# Substitutions in a nanobody designed against YtrA

The target is the HTH-type transcriptional repressor YtrA from a Verrucomicrobiota bacterium.

Target sequence: MTAMLRIDLASSVPVYEQIADGLRAEFVAATFQPGERLPTVRALAIDLGIHHNTVAQAYRQLAAEGWIELRRHHGAMAKPRSLPATPATSPDLFTRSLRELLAKALAGGVSRGLLARELSNAARRLDEGGL

Starting nanobody, numbered sequentially along the chain: QVQLVESGGGLVQAGGSLRLSCVVSGSGYRYYSIGWYRQAPGKQRELVAAIFDDGELNYVDSVKGRFTISKDNAKKTVYLQMNSLKPEDTADYFCNLRAGLRSLQWVWGQGTQVTVSS

All structures and binding outcomes here are predictions, untested by experiment.

## 1. R30M and Y32K

The first candidate replaces Arg30 and Tyr32 in the binder's CDR1. Their original contacts are unknown, because the starting design, the first incumbent, cannot be placed reliably on the target.

The pair is expected to hurt. The candidate's position is also uncertain, so no contact explains the result.

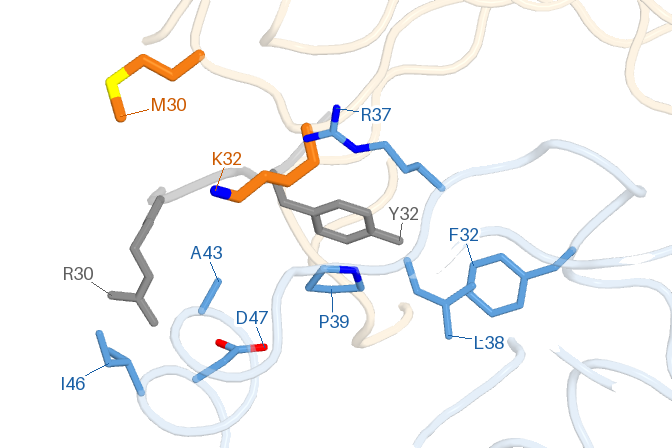
R30M and Y32K near target Phe32, Pro39 and Asp47, with old side chains gray, new ones orange and target residues blue. In every panel, a dashed line is a polar contact in that particular model; some don't hold up in repeat predictions, and the text doesn't count them.

## 2. Y32D and D54E

Binder Tyr32 becomes an acid, and Asp54 in CDR2 gains a methylene. Neither has known partners.

Computed binding goes down. No dependable complex emerges to show which substitution is responsible.

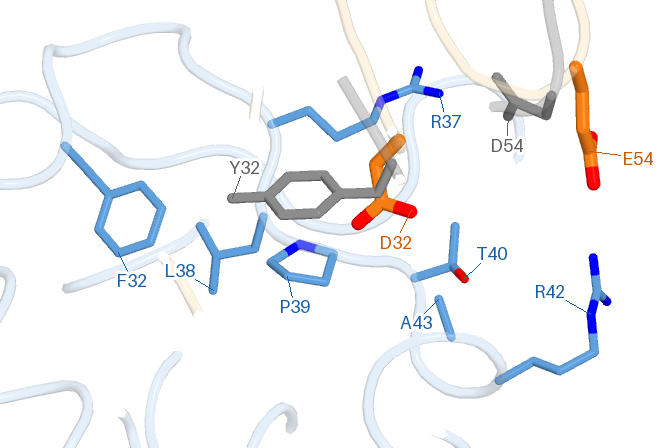
Y32D and D54E near target Arg37, Pro39 and Arg42.

## 3. G100E

Gly100 in the binder's CDR3, also without known contacts, acquires a charged side chain.

The substitution is predicted to be deleterious. Glutamate restricts a backbone more than glycine does, but the binding mode is too uncertain to establish a cause.

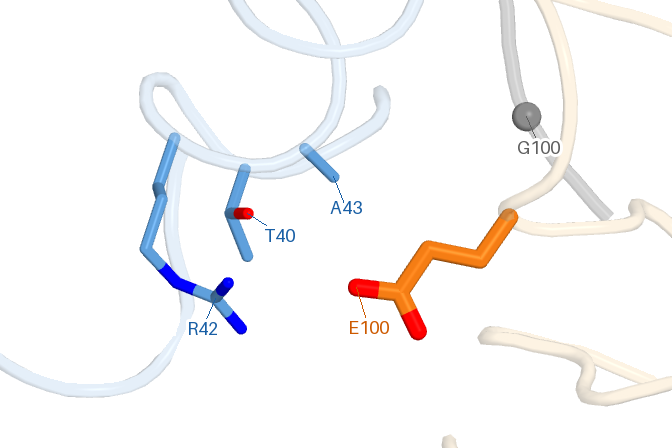
G100E near target Thr40, Arg42 and Ala43, with the old binder superimposed on the new pose.

## 4. R30N and D54G

This candidate removes a positive charge from CDR1 and a negative one from CDR2, neither with an established partner.

In the prediction it scores below the incumbent, again without a reliable placement.

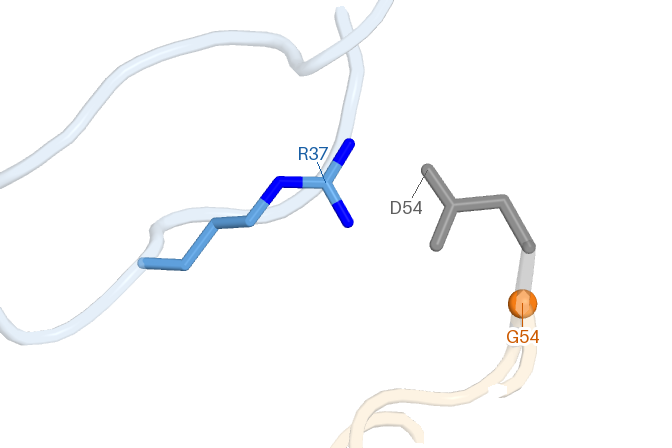
D54G near target Arg37.

## 5. R30S and E56G

Binder Arg30 shrinks to serine, and Glu56 in CDR2 loses its side chain. What they originally touch is unknown.

These substitutions are predicted to be harmful. The interface stays unresolved and offers no explanation.

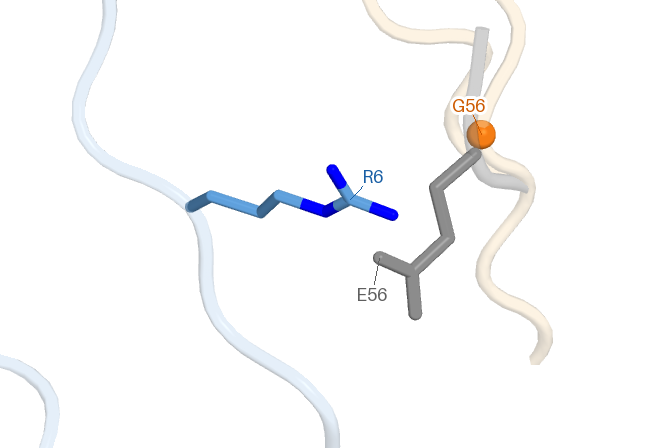
E56G near target Arg6, with the old binder superimposed on the new pose.

## 6. Y32N and L101A

Smaller residues replace binder Tyr32 and CDR3's Leu101, neither of which has defined contacts.

Computed binding goes down, with no trustworthy geometry to interpret. The starting design remains the incumbent.

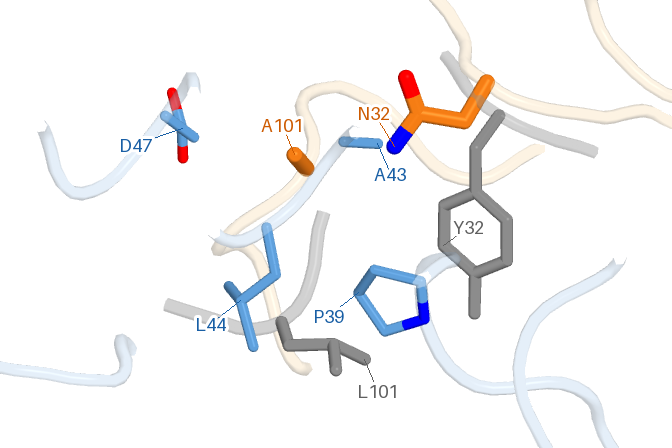
Y32N and L101A near target Pro39, Ala43 and Asp47, with the old binder superimposed on the new pose.

## 7. R98K and S103G

Both substitutions fall in CDR3, at positions with no known partners. One keeps a positive charge, and the other frees the backbone.

The pair is predicted to be beneficial, and a well-defined complex appears. Binder Lys98 forms a salt bridge with target Glu36, hydrogen-bonds to the backbone of Thr31, and lies against Thr31 and Phe32. Binder Gly103 makes a main-chain hydrogen bond with Asp47 in a target helix. Lysine may fit this loop better, or glycine may permit a useful turn; their effects cannot be separated. This candidate becomes the incumbent.

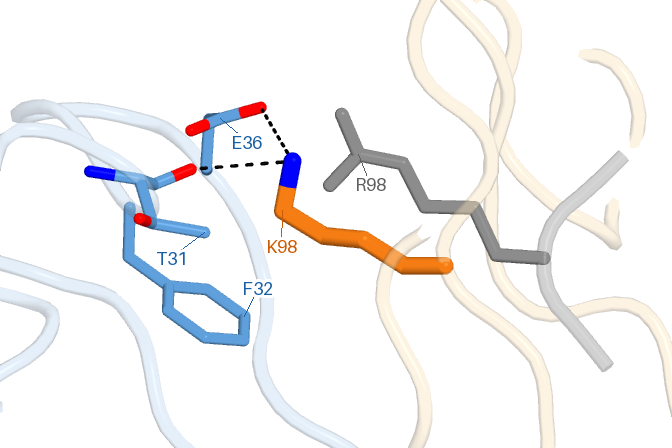
R98K near target Thr31, Phe32 and Glu36.

## 8. W106M

Trp106 in CDR3 pairs its backbone with Ala3 in the target's N-terminal strand. It rests against target Ala3, Met4, Leu5, Glu26, Thr31 and Phe32, and hydrogen-bonds to Glu26.

Methionine is expected to help greatly. Its backbone pairs with target Thr2 instead, and it touches Thr2, Met4 and Thr31. Binder Val2 and Tyr29 now reach target Met1. Binder Lys98 trades packing against Thr31 for Met4, while Leu104 leaves target Pro39 and Gln105 leaves Met4.

A slim, flexible side chain probably lets the target's strand settle into a better alignment, despite covering less surface itself. Met106 is carried forward.

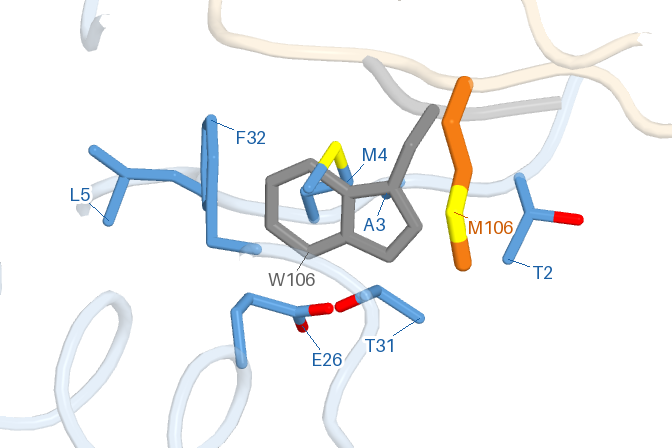
W106M near target Thr2, Ala3, Met4 and Thr31.

## 9. D53L and L104I

Asp53 in CDR2 forms a salt bridge with target Arg37. Leu104 in CDR3 pairs its backbone with target Met4 and Leu5 and nestles against Met4 and Phe32.

Computed binding goes down sharply, and the complex is no longer reliably modelled. Leucine cannot replace the charge at 53, and isoleucine's branch near the backbone may fit poorly at 104. Either could account for the loss.

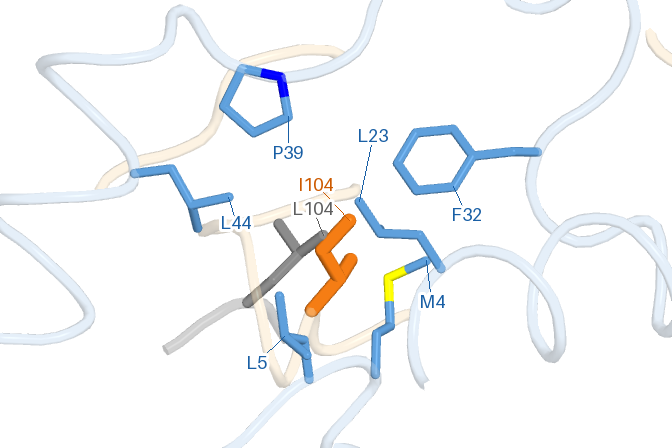
L104I near target Met4, Leu5 and Phe32, with the variant superimposed on the earlier design's pose.

## 10. E56R and G103N

Binder Glu56 forms salt bridges with target Arg37 and Arg71, while Gly103 bonds to the backbone of target Asp47.

This candidate is predicted to be very harmful. Arg56 gives up the salt bridges, instead touching and hydrogen-bonding to target His74. Asn103 retains the main-chain bond. Binder Leu104 gains contact with target Leu5, and Tyr29 loses Met1. A positive charge facing arginines is the likelier problem, though losing glycine may contribute.

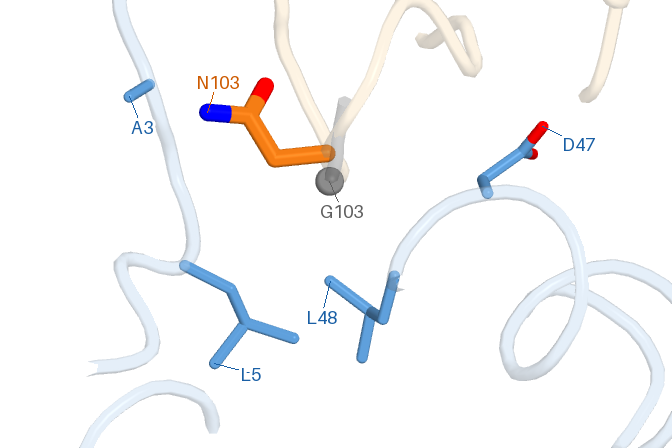
G103N near target Leu5, Asp47 and Leu48.

## 11. L104F

Binder Leu104, which pairs with the target's strand and contacts Met4 and Phe32, becomes aromatic.

Phenylalanine is expected to hurt. It reaches target Leu5, Phe32, Pro39 and Leu44 and keeps the backbone bond with Leu5, but loses both bonding and packing with Met4. Binder Val2 and Tyr29 release target Met1, and framework Leu47 loses its hydrogen bond to target Gln33. New contacts with target Thr2 and Thr31 evidently do not compensate. The ring seems to disturb the strand pairing that leucine supports.

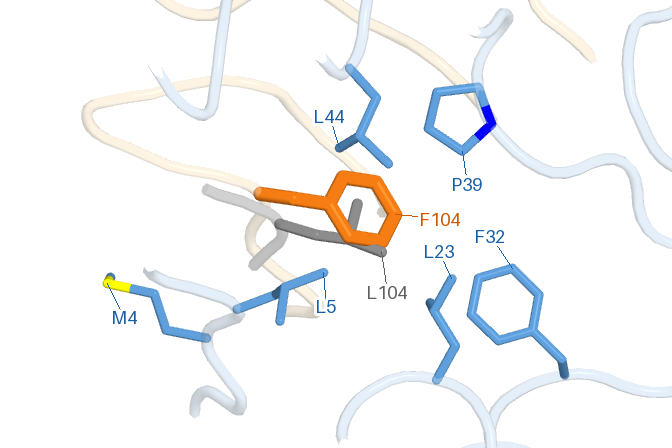
L104F near target Met4, Leu5, Phe32, Pro39 and Leu44.

## 12. F52D and Q105W

Phe52 in CDR2 lies against target Glu36 and Arg37. Gln105 in CDR3 touches target Met1 and Ala3 and hydrogen-bonds to the Ala3 backbone.

The modelled candidate scores below the incumbent. Asp52 adds a salt bridge with Arg37 but leaves Glu36. Trp105 spreads across target Met1, Thr2, Ala3 and Arg6 without the hydrogen bond, and binder Tyr29 loses Met1. The added charge and bulk may not repay the loss of a ring at 52 and a polar bond at 105.

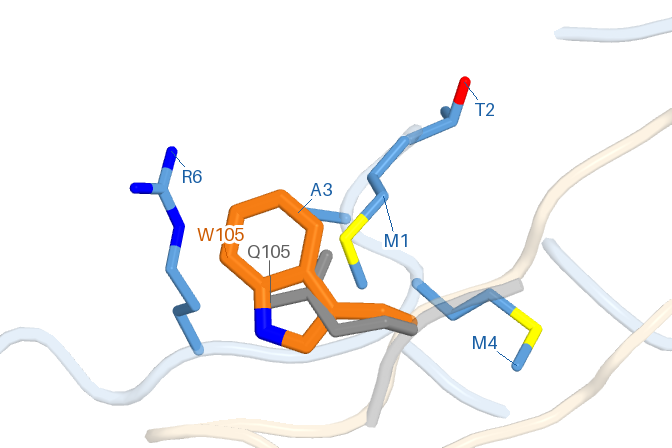
Q105W near target Met1, Thr2, Ala3 and Arg6.

## 13. Y32W and F52V

Binder Tyr32 sits against target Pro39 and Ala43, hydrogen-bonding to the Ala43 backbone and to Asp47. Binder Phe52 covers target Glu36 and Arg37.

Together these substitutions are predicted to be strongly deleterious. Trp32 contacts target Phe32, Arg37, Leu38 and Pro39 but makes none of the tyrosine's hydrogen bonds. Val52 touches only Arg37. The bonds from binder Gly103 to target Asp47 and binder Leu47 to target Gln33 also disappear, as does Val2's contact with Met1. Losing the tyrosine hydroxyl plausibly loosens the hold on the helix, although valine may share the blame.

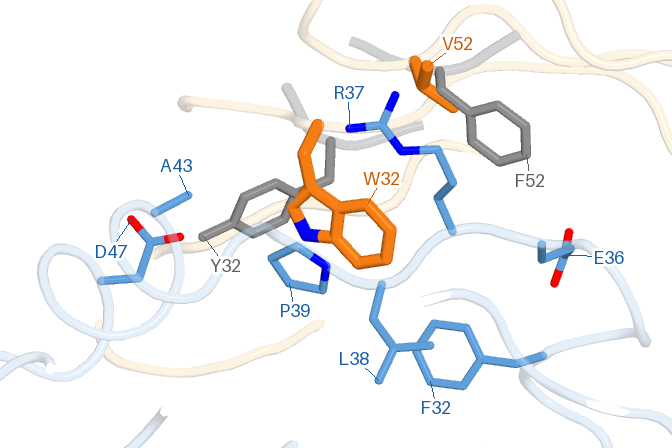
Y32W and F52V near target Glu36, Arg37, Pro39, Ala43 and Asp47.

## 14. E56D and M106Y

Binder Glu56 bridges to target Arg37 and Arg71. Met106 pairs with target Thr2 and also touches Met4 and Thr31.

Computed binding goes down. The shorter Asp56 keeps Arg37 but loses Arg71. Tyr106 returns to backbone pairing with target Ala3 and touches Met4, Glu26, Thr31 and Phe32, much as tryptophan does. Binder Tyr29 again lacks contact with Met1. This suggests that a large ring at 106 imposes the less favorable alignment, though the shorter acid may also cost something.

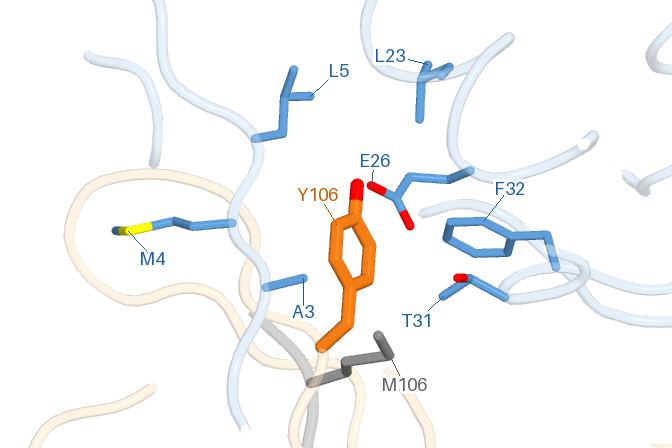
M106Y near target Ala3, Met4, Glu26, Thr31 and Phe32.

## 15. D54Q and V107N

Binder Asp54 forms a salt bridge with target Arg37, and Val107 in CDR3 rests on target Met1. Both become neutral amides.

The pair is expected to hurt badly, and the binder's placement becomes uncertain. Removing either the charge pairing or the hydrophobic contact could be the cause.

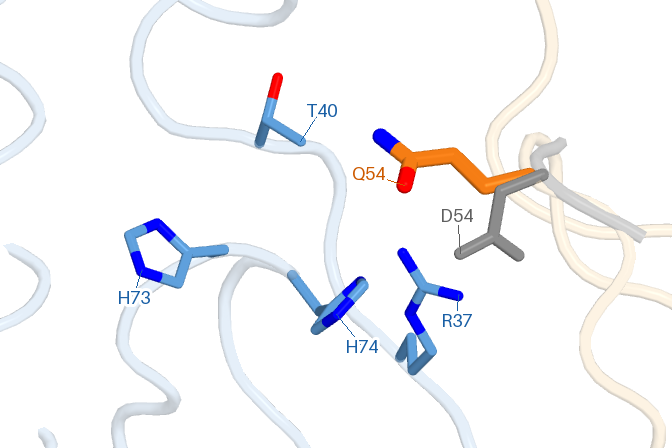
D54Q near target Arg37, Thr40 and His74, with the variant superimposed on the earlier design's pose.

## 16. F52E and L104R

Charged residues replace binder Phe52, beside target Glu36 and Arg37, and Leu104, against target Met4 and Phe32.

The prediction scores far below the incumbent and yields no dependable complex. Arginine is probably ill suited to leucine's nonpolar surroundings, and Glu52 could repel target Glu36, but neither effect is isolated.

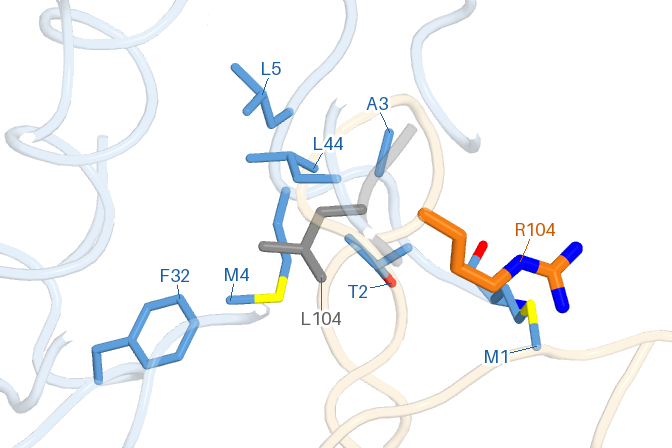
L104R near target Met4, Leu5 and Phe32, with the variant superimposed on the earlier design's pose.

## 17. F52Y and Q105N

Binder Phe52, against target Glu36 and Arg37, gains a hydroxyl. Gln105, which touches target Met1 and Ala3 and bonds to the Ala3 backbone, is shortened.

These substitutions are predicted to be helpful. Tyr52 leaves Glu36 but stays against Arg37 and hydrogen-bonds to its backbone. Asn105 keeps Met1 and exchanges the Ala3 bond for one to target Arg6. Binder Arg30 now touches target Asp47, and Glu56 touches and hydrogen-bonds to His74. Keeping a ring at 52 and an amide at 105 probably allows new bonds with little disruption, though neither earns the credit alone. Both are carried forward.

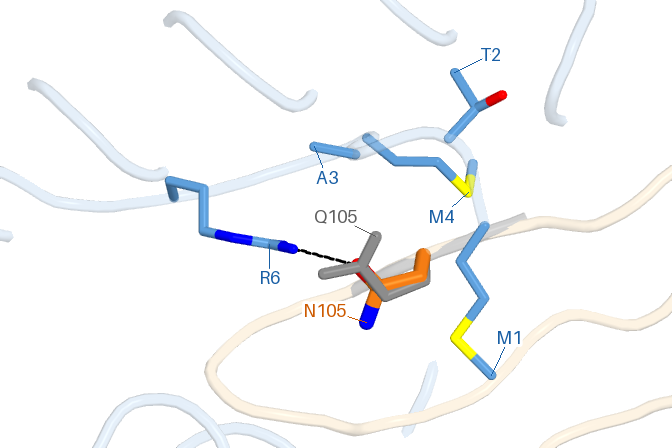
Q105N near target Met1, Ala3 and Arg6.

## What the predictions favor

The best design combines F52Y, R98K, S103G, Q105N and W106M. Its interface is modelled with confidence, and its computed binding is far above that of the start.

Final sequence: QVQLVESGGGLVQAGGSLRLSCVVSGSGYRYYSIGWYRQAPGKQRELVAAIYDDGELNYVDSVKGRFTISKDNAKKTVYLQMNSLKPEDTADYFCNLKAGLRGLNMVWGQGTQVTVSS

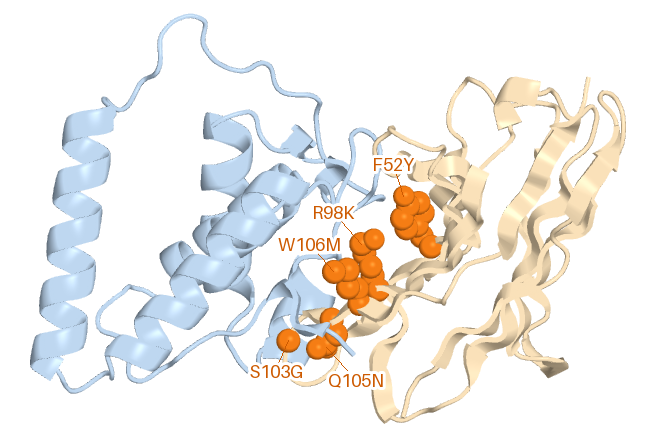
The final complex, with the target pale blue, the binder pale orange and side chains that differ from the start as orange spheres.

The predictions favor a CDR3 that pairs its backbone with the target's N-terminal strand. The clearest preferences, each tested alone, are flexible methionine over tryptophan at binder position 106 and leucine over phenylalanine at 104. Paired substitutions support Lys98 beside target Glu36, Gly103 against target Asp47, a small amide at 105 and a nonpolar residue at 107 against target Met1.

Around target Arg37, the models favor acids at binder positions 53, 54 and 56, with glutamate's reach at 56 and a tyrosine at 52. On the target's helix, binder Tyr32 supplies hydrogen bonds to Ala43 and Asp47, and Arg30 adds a salt bridge to Asp47. Framework Tyr37, Arg45 and Leu47 meet the target's Gln33–Glu36 loop, though they are never varied.

The predictions argue against large rings at binder positions 104 to 106, a charge at 104, neutralizing or reversing the CDR2 acids, and replacing Tyr32. Extra contact from a bulky side chain appears to count for less than keeping the backbone pairing and charge partners in place.